# A nanobody against a sigma-70 factor, mutant by mutant

The surface this nanobody covers is mostly helical, with hydrophobic side chains lying among charged ones and a short loop beside them. It belongs to a DNA-directed RNA polymerase sigma-70 factor from Actinomycetes, and our sequence may be just one domain of that protein. Every structure and every change in binding here is computed, not measured.

Target: MDDDSLLLRSVQDPGAFATLVGRHQAAVHGYLVRRAPPAAPDLLGEVWVRAFAARSTFDPARGWLFGVARHVLLAHWRAVRPAPAPFPTELAAPDEWPAVDERLTAAAAAPRLRAALAALAPVERELLLLVTWEQLTPQEAATAVGIPRGTARSRLHRARLAMRDHLTDVTTHDDRTGERA

Starting nanobody: EVQLVESGGGLVEAGGSLRLSCVASGLSSSIQAMAWFRQVPGQEREFVSHIRRSDGSTYYADSVKGRFTISRDNAKNAMYLQMNELKPDDTAVYYCAAVVLIPRDMSDPEDWWFWGQGTQVTVSS

Folding the sequences together gives this model.
Amino acid sequence: MDDDSLLLRSVQDPGAFATLVGRHQAAVHGYLVRRAPPAAPDLLGEVWVRAFAARSTFDPARGWLFGVARHVLLAHWRAVRPAPAPFPTELAAPDEWPAVDERLTAAAAAPRLRAALAALAPVERELLLLVTWEQLTPQEAATAVGIPRGTARSRLHRARLAMRDHLTDVTTHDDRTGERA
Amino acid sequence: EVQLVESGGGLVEAGGSLRLSCVASGLSSSIQAMAWFRQVPGQEREFVSHIRRSDGSTYYADSVKGRFTISRDNAKNAMYLQMNELKPDDTAVYYCAAVVLIPRDMSDPEDWWFWGQGTQVTVSS
């Protein structure tokens, strides 16, 4: 039985939800560990509580589950970080992207890669990591972030271009072209 | 600066062999996968083969399986494509591609970040 059928059935049959959990627990845990390692076990429990409560959804199951995980993670980041200042656009506070666990991305953990990821717009970074680290399809990632499929594809395209530019250019002041370290 | 430079293209008779090379410079230690794509003018780029840095695992398009062999030399940051039993249908510009983060569908050209300028392979009948 596929994931969407399990989710639909889970409204009437909690055992179907348990099967869905069993299939996705490792992937959702990995998502949380890569973004909030100390909190990941507690956040995983929160994800399942919230997903069960909201299981009467028509969203595709895999993208929806990562959407619940994202919501739990964003709420966690707001609770453990100082509230950002009201938004001056030129001097915005750092986004809510915490430091990535370097052991989980060891081959890609070079400071240049981390700096390039940090320089992406938050939604672009989120989508790029969802389709690479979490191996979601663009459609699943769009569901997780809560944006239209076409918007997700265009954002991913821009993210890849921005990564290419940052990785060929060591200037970190703002976006620029042609300068090298 | 990441640069991918292909070489080894040329003209060969059907049934012959060629060996393509791609040398990566710049952030070559951060590259996690490399691939060969090919393109006939007026058509979309077609996946040929890819190889992963971590375990050396390889994958081939059905049209080249058994005839082409991809390999990698990590010390030289180079990738090779040994092409045997070449057919006129293999005539194309061959592109080297690379990524720093591995996507789910490694056969989709849109998921690859860095590209070489291409090398022409022409197979005469």

Numbering runs sequentially along each chain, without an antibody scheme. Mutations are always in the binder, and each mutant is built on and compared with the current lead, the best design so far.

## 1. P103S

P103, in CDR3, only grazes the target's V131, T132 and Q135. What happens if it becomes serine?

Prediction: The mutation is beneficial by the model, and this mutant becomes the current lead. Serine keeps those light contacts and also brushes the target's R160. The pose shifts, and the binder's E1 leaves the target's T168. The contacts explain little, but removing proline's backbone constraint may let the loop settle better.

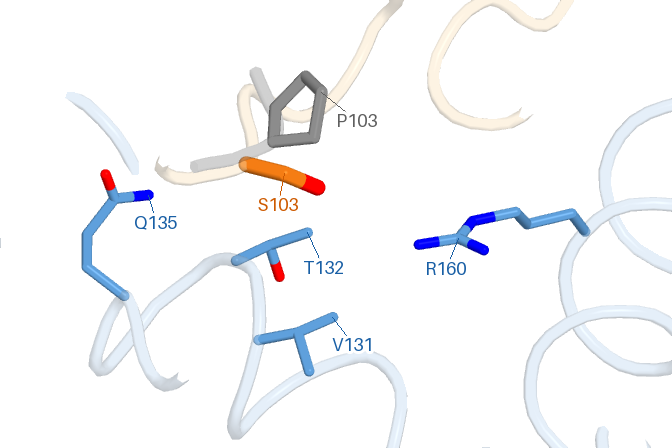
P103S near target V131, T132, Q135 and R160, with the old side chain gray, the new one orange and target residues blue. Dashes in these pictures mark polar contacts in a single prediction; the text counts only contacts that most of the models share.

## 2. S54D

S54, in CDR2, packs against the target's E102 and hydrogen-bonds to it. How does aspartate fare here?

Prediction: S54D is computed to be neutral, so the current lead stays. The binder moves, and D54 has no steady target contact. Two carboxylates would tend to avoid each other, and the lost hydrogen bond is apparently worth little.

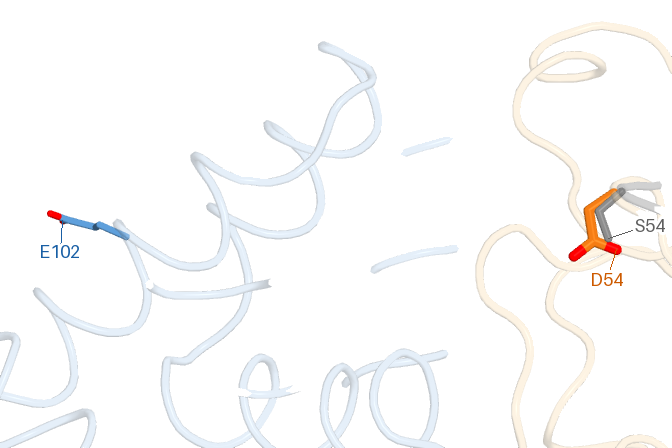
S54D beside target E102.

## 3. S28E, Q32K and S103F

In CDR1, S28 has no steady partner, while Q32 skims the target's E102 and A106. S103 lightly touches the target's V131, T132, Q135 and R160. What do two charges and an aromatic ring do?

Prediction: This mutant is far less likely to bind, by the model, and is dropped. No reliable pose emerges. Phenylalanine may be too bulky for position 103, but either new charge could also be responsible.

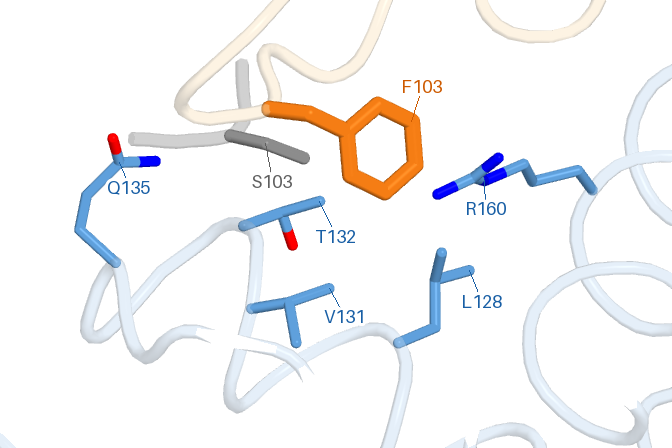
S103F with target L128, V131, T132, Q135 and R160.

## 4. W113Y

W113, in CDR3, rests on the target's M163 and L167 and makes a backbone hydrogen bond with its R164. What follows from changing it to tyrosine?

Prediction: Tyrosine is inferior by the score, so tryptophan stays. In a shifted pose, Y113 keeps only M163, although the binder's L101 gains the target's L128. The smaller, more polar ring probably covers this hydrophobic patch less well.

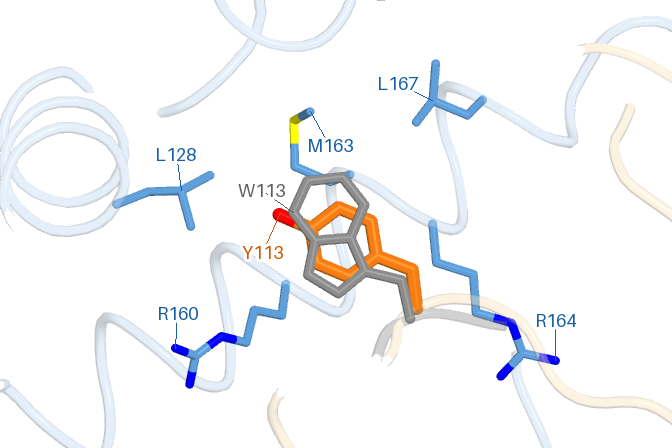
W113Y among target L128, R160, M163, R164 and L167.

## 5. G26D

G26, in CDR1, makes only glancing contact with the target's D175. What does an acidic side chain do there?

Prediction: The computed effect is neutral, and glycine is kept. The pose changes and D26 forms a salt bridge with the target's R112. Such a pair may recover no more than it costs to pull both charges away from water.

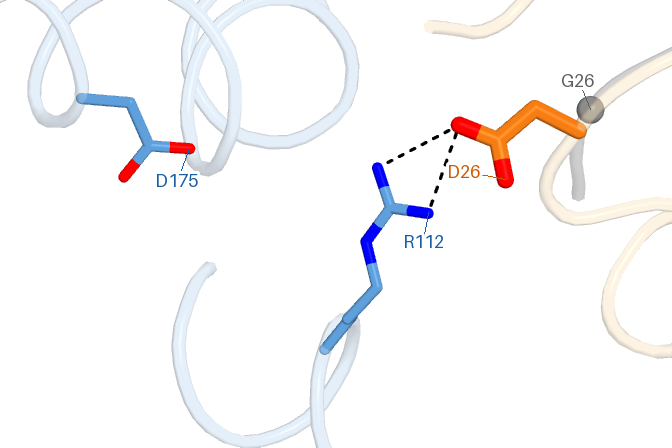
G26D with target R112 and D175.

## 6. Q32E, I102V and D111N

Q32 brushes the target's E102 and A106. In CDR3, I102 makes a backbone hydrogen bond to the target's Q135, and D111 forms a salt bridge with its R160. How do three conservative mutations add up?

Prediction: Together they are computed to be favorable, and all three pass into the current lead. The pose shifts, leaving E32 without a steady contact. V102 retains the backbone bond, and N111 holds R160 through a hydrogen bond. That salt bridge is evidently not essential, but we cannot credit any one mutation with the gain.

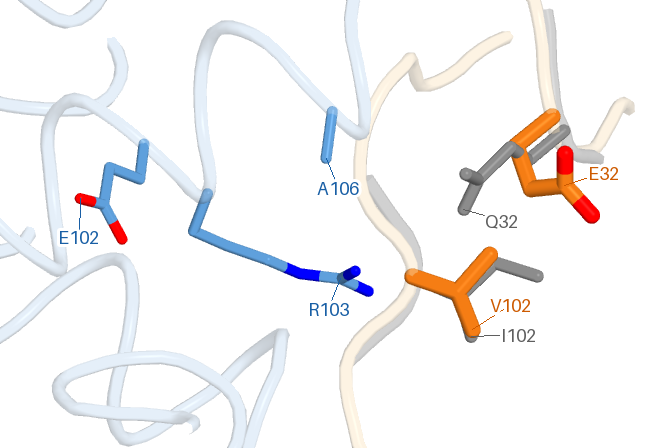
I102V and Q32E, shown with target E102, R103 and A106.

## 7. L27M, S30A and L101N

In CDR1, L27 lies against the target's L167 and S30 grazes its A110. L101, in CDR3, sits on the target's T132. What if we change all three?

Prediction: The combination is strongly deleterious in the model and is discarded. The binder finds no dependable placement. A polar amide at 101 may be a poor substitute for leucine's nonpolar packing, though the CDR1 mutations could share the blame.

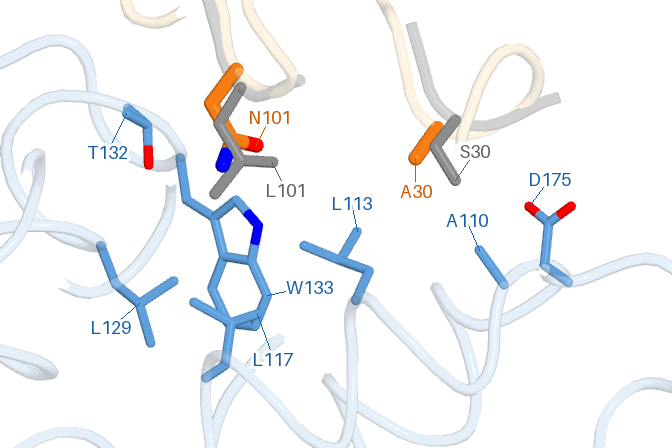
L101N and S30A, laid onto the earlier design's pose, with target residues including A110, L113, T132 and W133.

## 8. G26V, S30A and R104G

G26 now has no steady contact, and S30 just reaches the target's A110. R104, in CDR3, forms a salt bridge with the target's E140 and hydrogen-bonds to the backbone of its Q135, while lying near the like charge of its R62. Where does this trio leave us?

Prediction: It is far inferior by the score, and the current lead stands. The model cannot place the binder with confidence. Glycine at 104 might make CDR3 too flexible, but this mutant cannot separate that from the other two mutations.

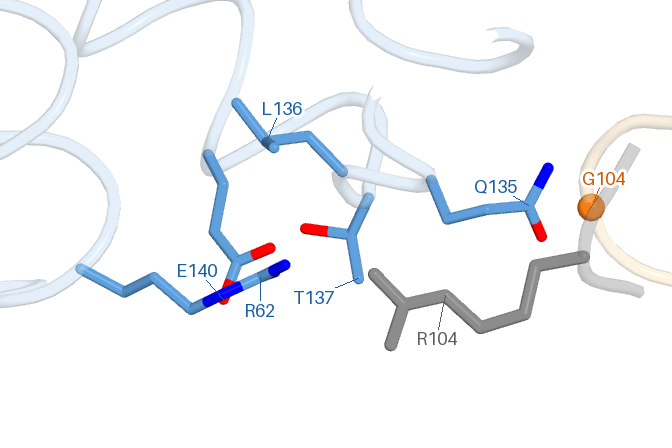
R104G with target R62, Q135, L136, T137 and E140.

## 9. G26V

G26 has no regular partner on the target. What does valine do by itself?

Prediction: Alone, G26V is predicted to be neutral and is not adopted. V26 has no steady contact either, although the pose moves and the binder's Q3 meets the target's T168. This points to S30A, R104G or a combined effect as the source of mutant 8's loss.

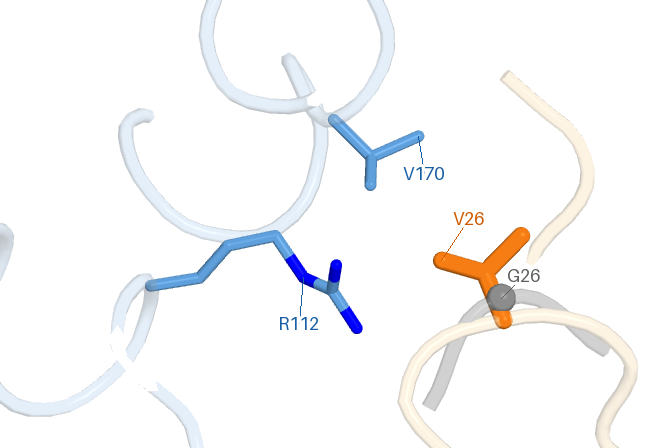
G26V near target R112 and V170.

## 10. S29Y, V102H and R104T

S29, in CDR1, makes no steady contact. V102 and R104 both hydrogen-bond to the target's Q135, and R104 pairs with its E140, close to its R62. What comes of two rings and a threonine?

Prediction: The result is computed to be highly unfavorable, and none is kept. Y29 packs against the target's A109, and both Q135 bonds survive. However, the E140 salt bridge is gone, the pose shifts, and the binder's W113 loses the target's L128. Disturbed CDR3 packing may matter, but no single mutation can be blamed.

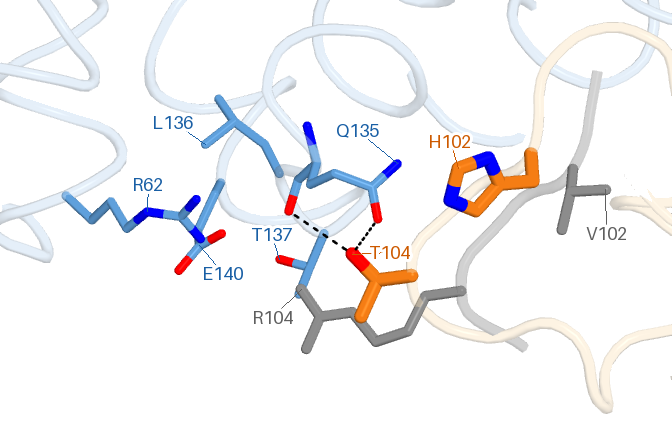
R104T and V102H with target R62, Q135, L136, T137 and E140.

## 11. G26D

G26 lacks a steady contact in the current lead, which has gained three mutations since mutant 5. How does aspartate fare in this setting?

Prediction: This time G26D makes the design less likely to bind, by the model, so glycine remains. D26 merely brushes the target's R112, without a salt bridge. It may now bear the cost of a charge without the return, a reminder that a mutation's effect depends on its background.

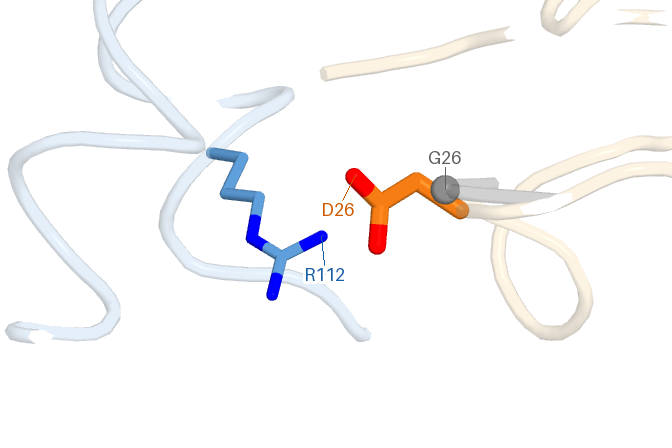
G26D beside target R112.

## 12. S103A

S103 lightly touches the target's V131, T132 and Q135. What happens when we remove its hydroxyl?

Prediction: Alanine is superior by the score and joins the current lead. It makes the same light contacts, so these do not explain the gain. Plausibly, a small nonpolar side chain suits the spot because it brings no hydroxyl in need of a partner and, like serine, avoids proline's constraint.

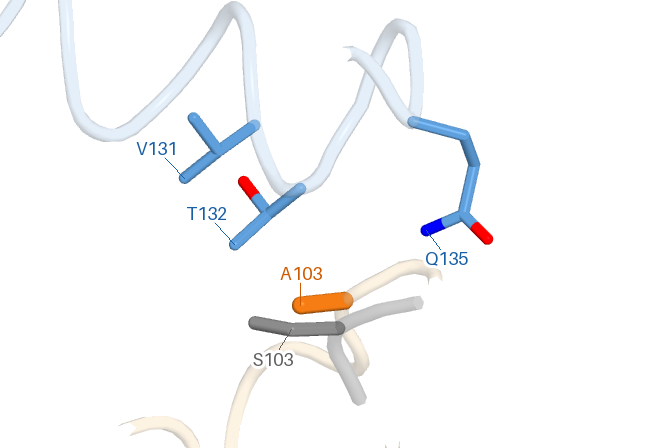
S103A with target V131, T132 and Q135.

## 13. S30F, V100M and F114A

S30 skims the target's A109. In CDR3, V100 packs against the target's L113, and F114 against its R164 and L167. What if two side chains grow and one shrinks?

Prediction: The model finds the set severely deleterious, and it is set aside. There is no trustworthy pose to inspect. Losing the ring at 114 could uncover hydrophobic surface, while the larger residues at 30 and 100 could crowd the target. We cannot tell these effects apart.

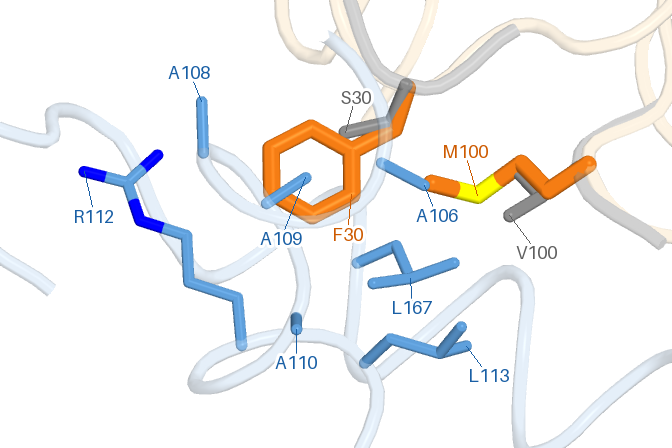
V100M and S30F, laid onto the earlier design's pose, with target residues including A109, A110, L113 and L167.

## 14. R104L

R104 bonds to the target's E140 and Q135 backbone, and sits near its R62. What does leucine do in its place?

Prediction: R104L is computed to be neutral, and the current lead keeps arginine. Leucine gives up both bonds and only grazes the target's V131, Q135 and T137. Relief from R62's repulsion may offset the loss. Losing the salt bridge therefore seems insufficient to explain mutants 8 and 10.

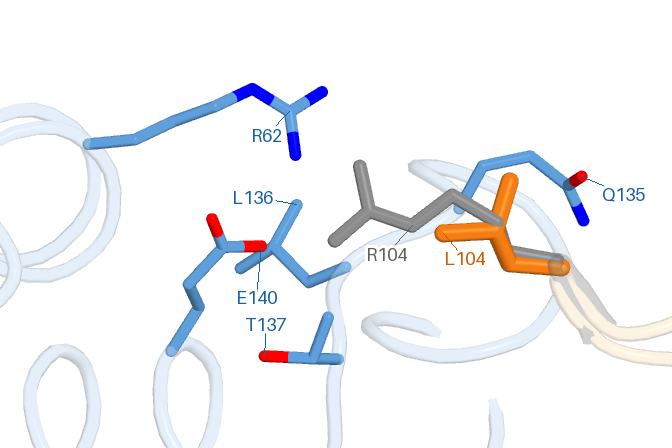
R104L with target R62, Q135, L136, T137 and E140.

## 15. S54A

S54 rests against the target's E102. How does alanine compare?

Prediction: The mutant is about as likely to bind, by the model, and serine stays. A54 has no steady contact, and the binder's E1 comes off the target's T168. As with aspartate, giving up the E102 contact seems to cost little.

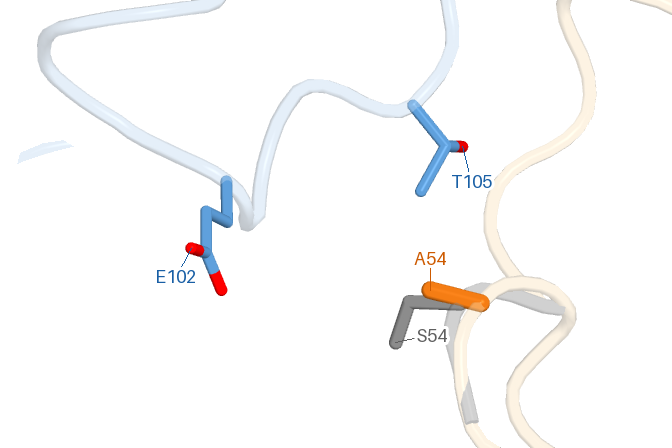
S54A near target E102 and T105.

## 16. S28T, E32Q and N111D

S28 has no steady partner, E32 lies near the like charge of the target's E102, and N111 hydrogen-bonds to the target's R160. What if we add a methyl at 28 and restore the starting residues at 32 and 111?

Prediction: This is computed to be very unfavorable, and the current lead is retained. T28 and Q32 make no steady contact, while D111 regains its salt bridge with R160. As the pose shifts, the binder's L27, L101 and E110 gain the target's A109, L128 and H157, respectively. Meanwhile its E1 loses T168, its W113 loses L128, and its E110 loses a backbone bond to R160. The charges look better matched, so the rearrangement may be what hurts, but its cause is not isolated.

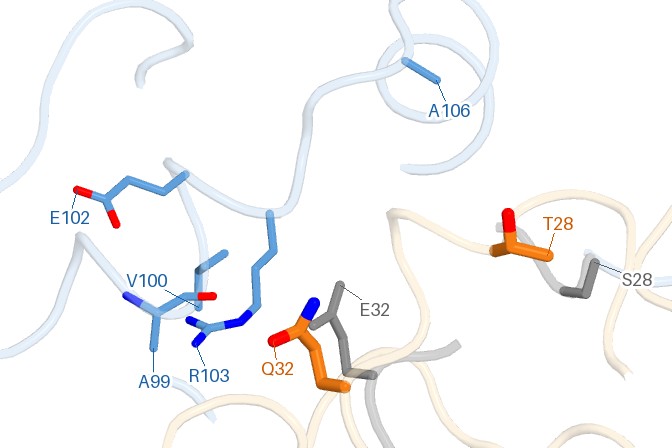
E32Q and S28T with target A99, V100, E102, R103 and A106.

## What the target wants

The best design is mutant 12, carrying Q32E, I102V, P103A and D111N. It is far superior to the start by the score, and its interface is predicted with confidence.

Final nanobody: EVQLVESGGGLVEAGGSLRLSCVASGLSSSIEAMAWFRQVPGQEREFVSHIRRSDGSTYYADSVKGRFTISRDNAKNAMYLQMNELKPDDTAVYYCAAVVLVARDMSDPENWWFWGQGTQVTVSS

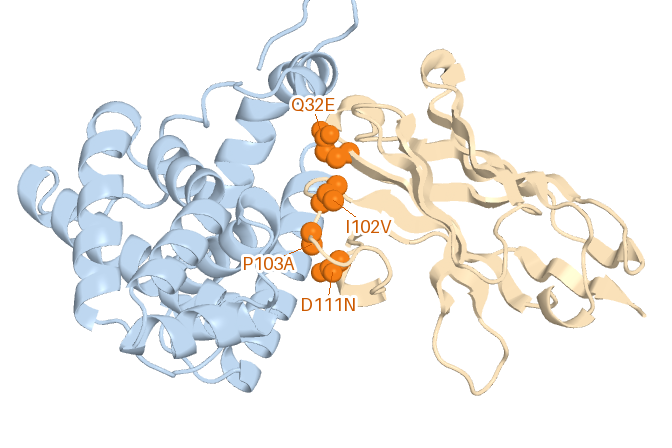
The whole final complex, with the target pale blue, the binder pale orange and side chains that differ from the start as orange spheres.

The predictions favor an interface carried by CDR3. Tryptophan at binder position 113, preferred to tyrosine, covers the target's L128, R160, M163 and L167. The binder's L27, V100, L101 and F114 add nonpolar packing on the target's L167, L113, T132 and R164. These four look worth keeping, although they were changed only in combinations.

At the target's loop, the model favors a backbone bond from binder position 102 to Q135, and a small residue at binder position 103, with alanine ahead of serine and serine ahead of proline. The binder's E32, V102 and N111 are supported as a group. Its R53 and E110 reach the target's T105 and R153, but neither was mutated.

Binder position 104 accepts arginine or leucine, and 54 accepts serine, aspartate or alanine. The predictions argue against aspartate at 26 in the improved background and, less certainly, against bulk at 103 or thinning the hydrophobic contacts. They give no reason to chase salt bridges, since no mutant that added one at a mutated position is predicted to bind better.